Substitutions in a minibinder against an Actinomycetes Hsp90 activator homologue

The target is Activator of Hsp90 ATPase homologue 1/2-like C-terminal domain-containing protein, from Actinomycetes.

Target sequence, possibly a single domain of the protein: MSGSLSALGTASRTARTARLDRVLPATPDEVWRAWTEPDRLPHWFGPVLKGIPGPGVEYVLEGRGEHGDTIVCRVLAWEPSTRLRVTWRYTGETESELRLDLSPTEDGGTRLLLEHVGFGPEADPVDYAAGWHMYTDNLEAHLAGTPGVADSDARWMELMPVYAAASAD

Starting minibinder sequence: MTEKEKKKKKRKLYEKMFDATLEAYESFLERSVRRIAAVEEEFPGDEERLEALKRRDAEKAVLYQAYMAELKRKIAEN

Modelled complex:
Amino acid sequence: MSGSLSALGTASRTARTARLDRVLPATPDEVWRAWTEPDRLPHWFGPVLKGIPGPGVEYVLEGRGEHGDTIVCRVLAWEPSTRLRVTWRYTGETESELRLDLSPTEDGGTRLLLEHVGFGPEADPVDYAAGWHMYTDNLEAHLAGTPGVADSDARWMELMPVYAAASAD
Amino acid sequence: MTEKEKKKKKRKLYEKMFDATLEAYESFLERSVRRIAAVEEEFPGDEERLEALKRRDAEKAVLYQAYMAELKRKIAEN
Repeated sequence: MSGSLSALGTASRTARTARLDRVLPATPDEVWRAWTEPDRLPHWFGPVLKGIPGPGVEYVLEGRGEHGDTIVCRVLAWEPSTRLRVTWRYTGETESELRLDLSPTEDGGTRLLLEHVGFGPEADPVDYAAGWHMYTDNLEAHLAGTPGVADSDARWMELMPVYAAASAD
Repeated sequence: MTEKEKKKKKRKLYEKMFDATLEAYESFLERSVRRIAAVEEEFPGDEERLEALKRRDAEKAVLYQAYMAELKRKIAEN
């Protein structure tokens, strides 16, 4: 059964933001653990290279592939199963802020509101919106116990022109 | 809708996607220059990190070029 809901998010190059609003087939606690537990993150996003996510903690995620990119994250707000705020500094980019809000749905799922704000000039909100869409497709698959996106680059490339065309409106 | 009208709508969609992808590609190239400079400044002398970033950006450029070529083919078919 397909659990993928491809609700198109938004990106604004003027506001320097990317936003997704998705319904996931798991409880807020399960979604929270998928984002915050080092044993869970590699299944849909990537491994934790240093530290463990927690209140006030700095941790480091592995960036894309075999190229040595990292993402330095610092927790700004930690409200389990409800709200996560972290800084986000990808190799070569200005520090930005990732914001997650989780709320339960009537059918036992979770509404995930993802907002990534404060992108510097090295980043494109359109690129990030397509990336988060692809990664949250993987998150949905992980939570459903099904295989994730087989080719992340191909999926990202499918999404990127759609987000680029929509943001130009 | 006639078959001709359907083809025209498809062609317009692919043309819009091509234009948006080209703009994103040009922006990517400019941003790559900025990222390389930022990495050189933050990690001076770290040749391995700099070369890895350049390889990643080169691979991404190939993806942009391949997709633009695919959109060109779809435009020509409609």

All structures and binding outcomes described here come from computation, not from experiment.

1. The starting sequence is the first working design, and the first mutant makes the substitutions R49E and Y64K in its helix 2. Binder R49 only grazes target G68, while Y64 lies against target W156, M157 and M160. Predicted binding is weaker, and the pair is dropped. The mutant cannot be placed reliably on the target. Trading an aromatic ring for a charged side chain beside a hydrophobic patch is a plausible cause, though R49E may contribute.

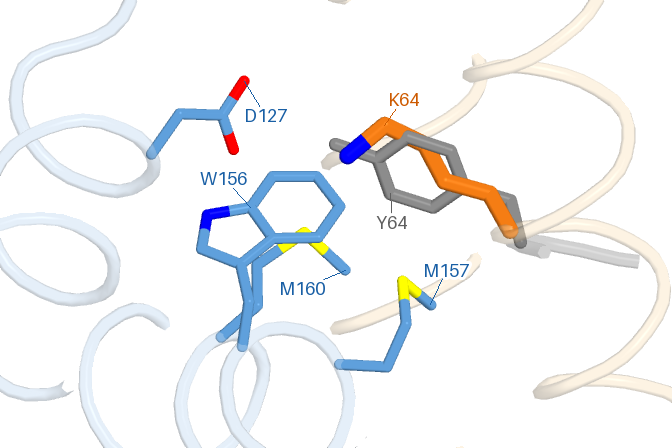
Binder substitution Y64K near target D127, W156, M157 and M160, with the old side chain in gray, the new one in orange and the target's residues in blue. The close-ups each come from a single predicted structure, whose polar contacts are dashed; the text counts only contacts that most of the models share.

2. Next come M17G and K60F. Binder M17, in helix 1, rests on target P161; K60, in helix 2, forms a salt bridge with target D127 and touches W156. This pair weakens predicted binding and is set aside. No dependable pose emerges. Glycine removes a side chain and tends to destabilize helices, while phenylalanine cannot form a salt bridge, so either substitution could be responsible.

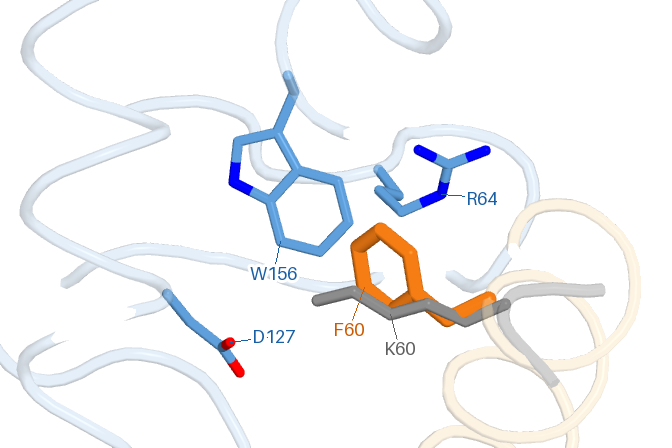
Binder substitution K60F with target R64, D127 and W156.

3. V39K in helix 1 is combined with R56M in helix 2. Binder V39 brushes target T91 and G92, whereas R56 leans on target H67 and pairs with D69. Predicted binding is weaker, so the working design stands. The mutant's placement is uncertain. Losing the positive charge opposite D69 is a reasonable explanation, but it cannot be separated from the added lysine.

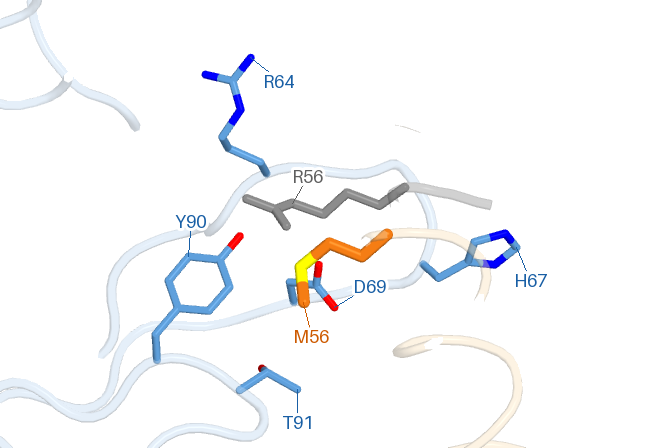
Binder substitution R56M among target R64, H67, D69, Y90 and T91.

4. D57E lengthens an acidic side chain in binder helix 2 that has no lasting contact with the target. Predicted binding is about the same, and the substitution is not kept. Glutamate likewise finds no steady partner, although neighboring binder R56 gains a contact with target G65. Preserving the charge at a position outside the interface probably disturbs little.

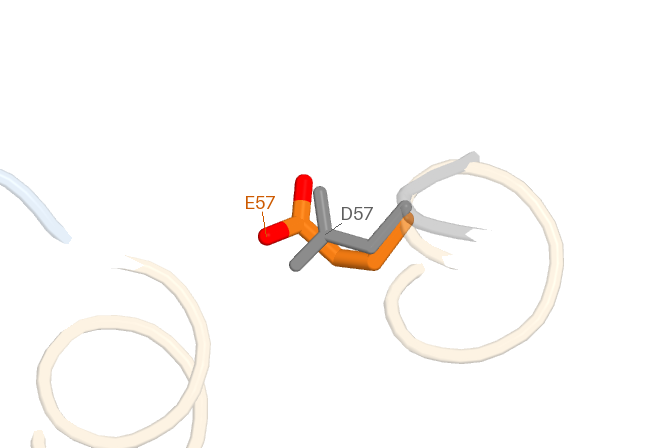
Binder substitution D57E, with no target residue close enough to be drawn.

5. A52W puts tryptophan in place of a helix 2 alanine that sits against target H67. The result is weaker predicted binding, and alanine stays. There is no trustworthy pose to inspect, but the large indole ring may not fit where a methyl group meets the target loop.

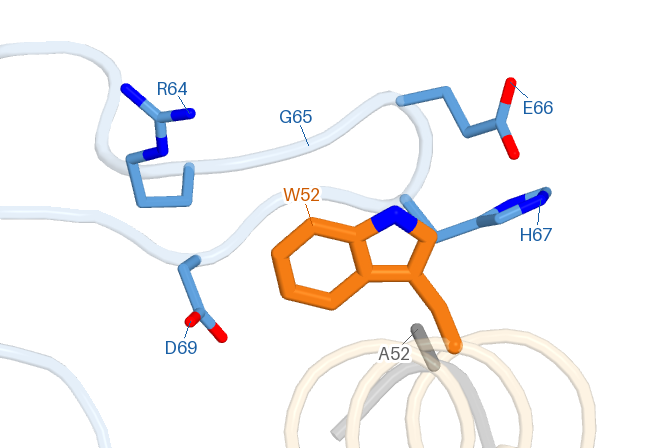
Binder substitution A52W beside target R64, G65, E66, H67 and D69.

6. This mutant carries M17L and K60T. Binder M17 touches target P161, and K60 contacts target W156 while bridging to D127. Predicted binding is stronger, and the mutant becomes the working design. Binder L17 keeps the P161 contact, and T60 exchanges the lysine's contacts for a hydrogen bond to target R64. The lysine's salt bridge thus appears dispensable. A short polar residue at 60, a helix-friendly leucine at 17, or both may explain the gain.

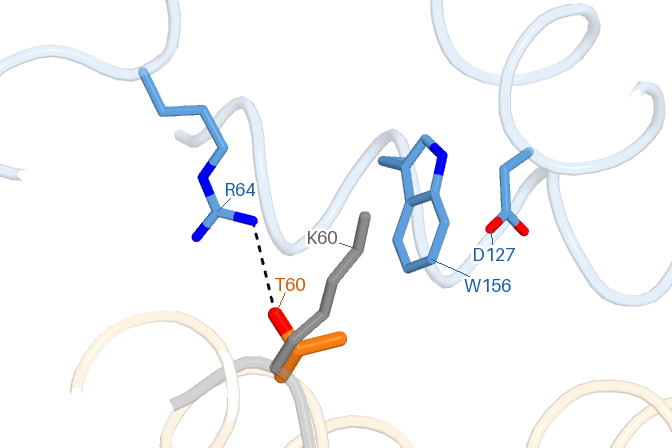
Binder substitution K60T with target R64, D127 and W156.

7. R56E and E59H alter successive turns of helix 2. Binder R56 pairs with target D69 and lies against H67 and the like-charged R64; binder E59 hydrogen-bonds to target H67. Predicted binding is far weaker, and neither substitution is retained. The complex cannot be modelled with confidence. Glutamate at 56 might suit R64, but it would probably repel D69, and histidine at 59 may forfeit the hydrogen bond.

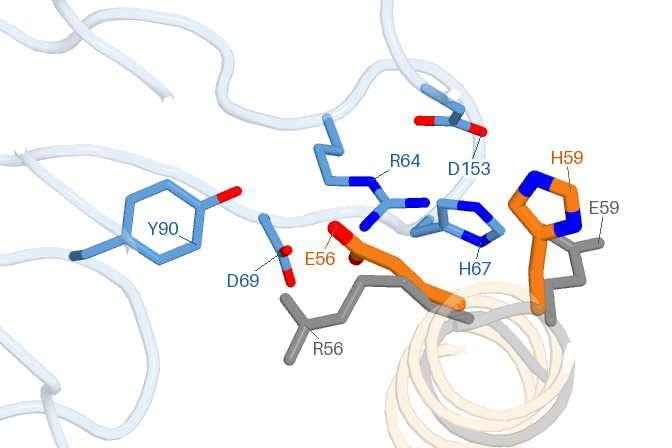
Binder substitutions R56E and E59H, overlaid on the earlier design's pose, with target R64, H67, D69, Y90 and D153.

8. R34L in helix 1 accompanies Y64F in helix 2. Binder R34 now only skims target P121 and E122, and Y64 covers target W156, M157 and M160. Predicted binding is far stronger, and both substitutions enter the working design. Binder L34 settles against P121 and E122, while F64 keeps the tyrosine's partners. Elsewhere, binder E23 gains a salt bridge to target R13, and S27 a hydrogen bond to target D124. Binder A20 moves from target A164 and A165 to P161, and binder A24 loosens from target M160. Leucine may fit the proline better, and a ring without a hydroxyl may better suit the nonpolar patch, but their separate contributions are unknown.

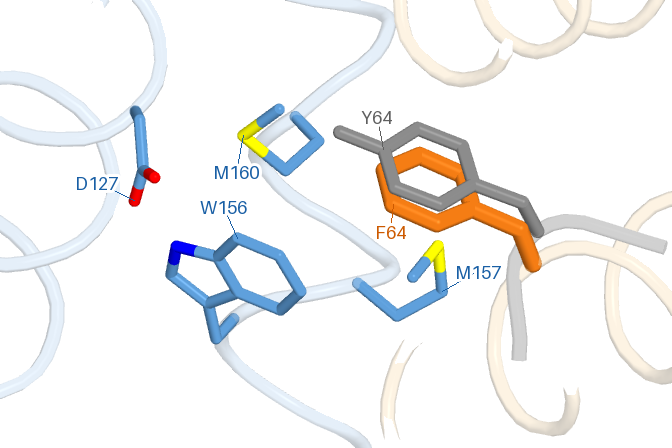
Binder substitution Y64F near target D127, W156, M157 and M160.

9. R55Y and F64G both fall in helix 2. Binder R55 has only a glancing contact with target H67, while F64 presses on target W156, M157 and M160. The mutant shows much weaker predicted binding and is discarded. Binder Y55 has no steady partner, and G64 scarcely reaches M157. The pose shifts, separating binder L17 from target P161 and binder R56 from target R64, and breaking the hydrogen bond from binder R35 to the target E122 backbone. Removing the ring probably costs both packing and helix stability, although R55Y is not tested alone.

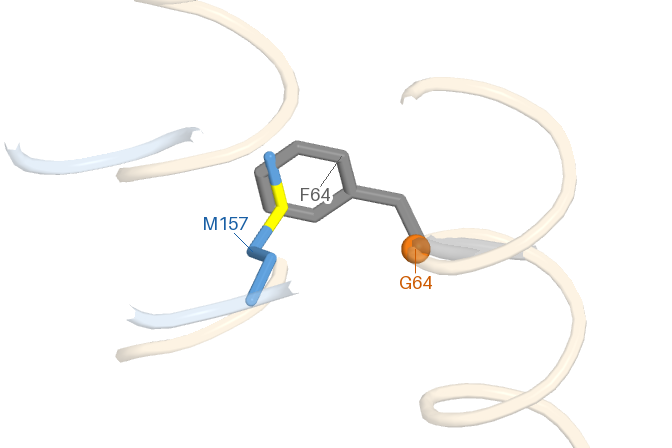
Binder substitution F64G near target M157, with the old binder overlaid on the new pose.

10. L13K places a charge in helix 1, where binder L13 lightly touches target M1. Predicted binding is essentially unchanged, and leucine is retained. Binder K13 makes no persistent contact, and binder R35 loses its hydrogen bond to the target E122 backbone. Position 13 seems peripheral, and that bond alone does not appear decisive.

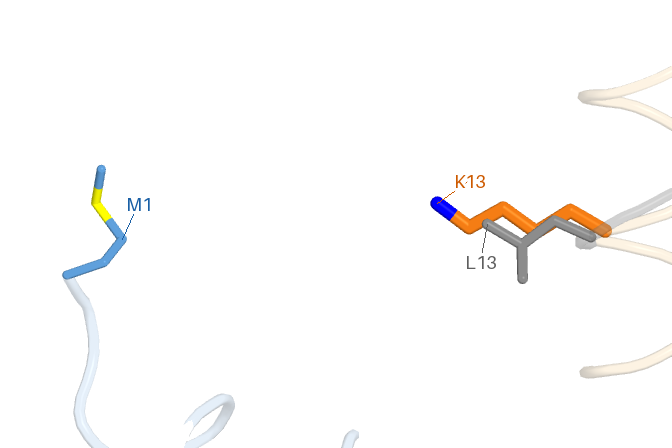
Binder substitution L13K with target M1.

11. A20R and V39N change two sites in helix 1. Binder A20 sits on target P161, and V39 grazes target T91 and G92. Weaker predicted binding leaves the working design as it is. The binder adopts a different pose, in which R20 pairs with target D127 and touches M157, while N39 has no steady contact. Arginine may be too large for the alanine's site in the earlier pose. Whichever substitution is responsible, a new salt bridge does not guarantee a better interface.

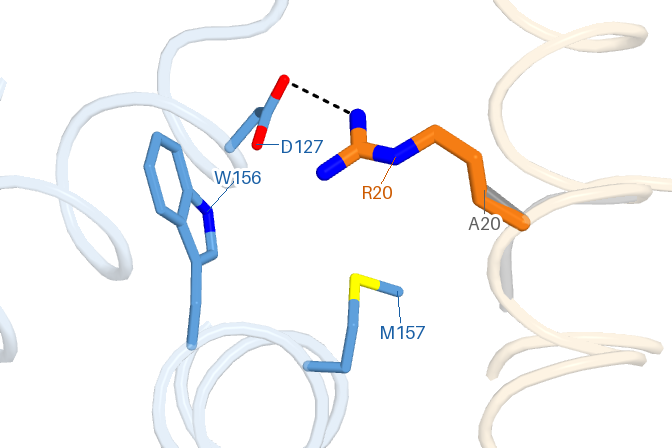
Binder substitution A20R near target D127, W156 and M157, with the old binder overlaid on the new pose.

12. A24L enlarges a helix 1 residue that only just reaches target M160 and A164. Predicted binding becomes stronger, and this mutant takes over as the working design. Binder L24 nestles among target V126, M160, P161 and A164. Binder R35 gains contacts with target G92 and E93, and binder L63 with target M157. The links from binder E23, S27 and R56 to target R13, D124 and R64, respectively, are lost. Filling a hydrophobic space apparently outweighs those losses, and here the gain traces to a single substitution.

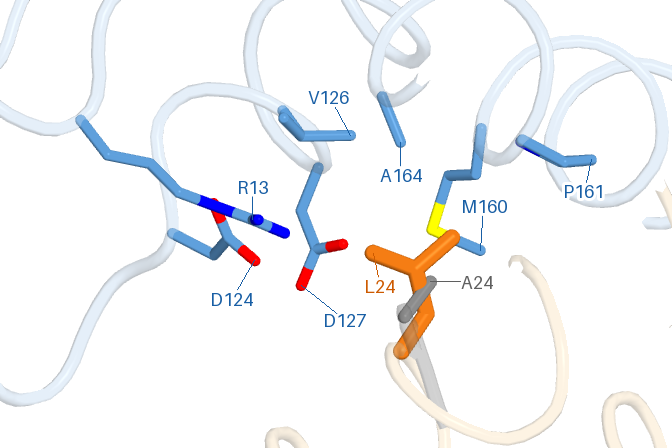
Binder substitution A24L among target R13, D124, V126, D127, M160, P161 and A164.

13. R49N removes a positive charge from a helix 2 position with no regular target partner. Predicted binding stays about level, so arginine remains. Binder N49 merely brushes target T91, which suggests that the position is too marginal for this exchange to matter.

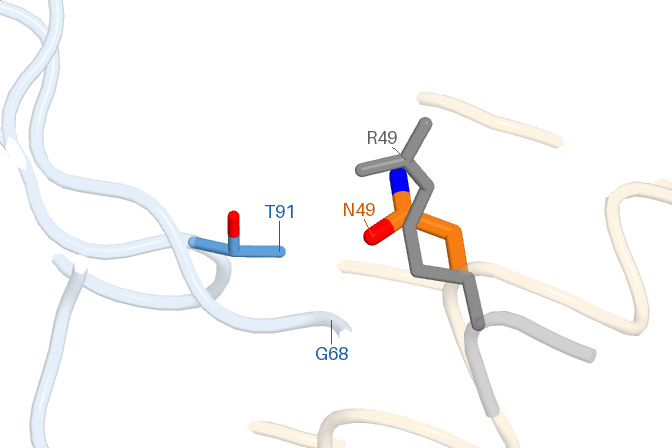
Binder substitution R49N with target G68 and T91.

14. L24M and R31L are made together in helix 1. Binder L24 contacts target V126, M160, P161 and A164; R31 lies along target E122, A123 and D124 and forms salt bridges with D124 and D127. Far weaker predicted binding rules the pair out. No reliable pose is found. Leucine at 31 cannot complement the acidic residues, and flexible methionine may fill the site at 24 less well; either or both could account for the drop.

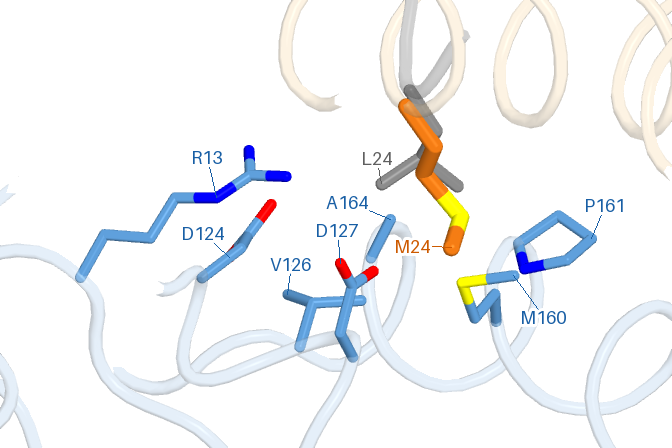
Binder substitution L24M, overlaid on the earlier design's pose, with target residues including V126, M160, P161 and A164.

15. T60K restores the original lysine in helix 2, alongside Y67L. Binder T60 hydrogen-bonds to target R64 and touches W156, while Y67 rests on target M157 and E158. Predicted binding is weaker, and the pair is not adopted. Binder K60 regains its salt bridge to target D127 and still touches W156, and L67 meets target M157 and P161. Binder A20 trades P161 for target A164 and A165, binder L24 trades it for target D124, and binder R35 leaves target E93. This repacking of helix 1 may offset the recovered bridge, though the cause cannot be assigned to one substitution.

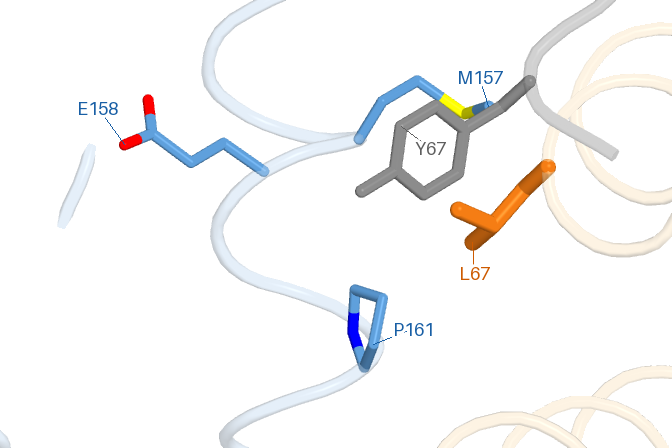
Binder substitution Y67L with target M157, E158 and P161.

The best design overall is mutant 12, which carries M17L, A24L, R34L, K60T and Y64F. Its predicted binding is far stronger than that of the starting design, and its interface is modelled with confidence.

Final sequence: MTEKEKKKKKRKLYEKLFDATLELYESFLERSVLRIAAVEEEFPGDEERLEALKRRDAETAVLFQAYMAELKRKIAEN

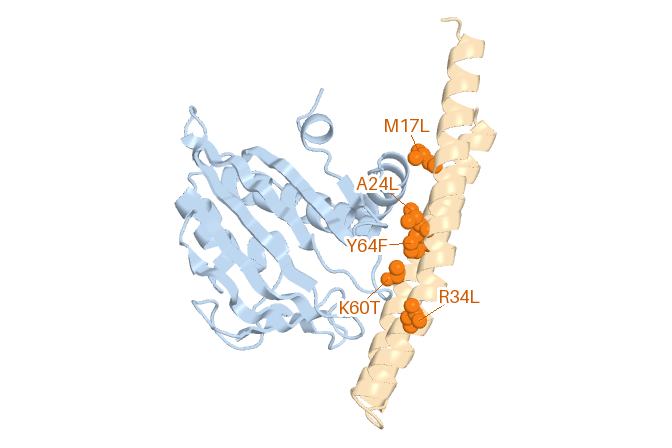
The whole final complex, with the target in pale blue, the binder in pale orange and the side chains that differ from the start as orange spheres.

Against this target, the predictions favor hydrophobic coverage of the helical surface from W156 to A164. On the binder, that means leucine at 24, the only improvement isolated by a single substitution, and an aromatic ring at 64, with phenylalanine in the best design. Binder L17, a small A20, L63 and Y67 complete the patch, while leucine at 34 meets target P121 and E122.

Around this core, the predictions favor complementary polar groups: binder R31 facing target D124 and D127, binder R56 facing target D69, binder E59 bonding to target H67, and a short polar T60 reaching target R64. These preferences rest on paired substitutions and are correspondingly less certain. Binder R35, A38 and E42 also line the interface, the last pairing with target R89, but remain untested.

The changes to avoid, by these predictions, are bulk at binder position 52 and probably 20, glycine at 17 or 64, lysine at 64, and loss or reversal of the positive charges at 31 and 56. The peripheral substitutions L13K, R49N and D57E offer no clear predicted benefit.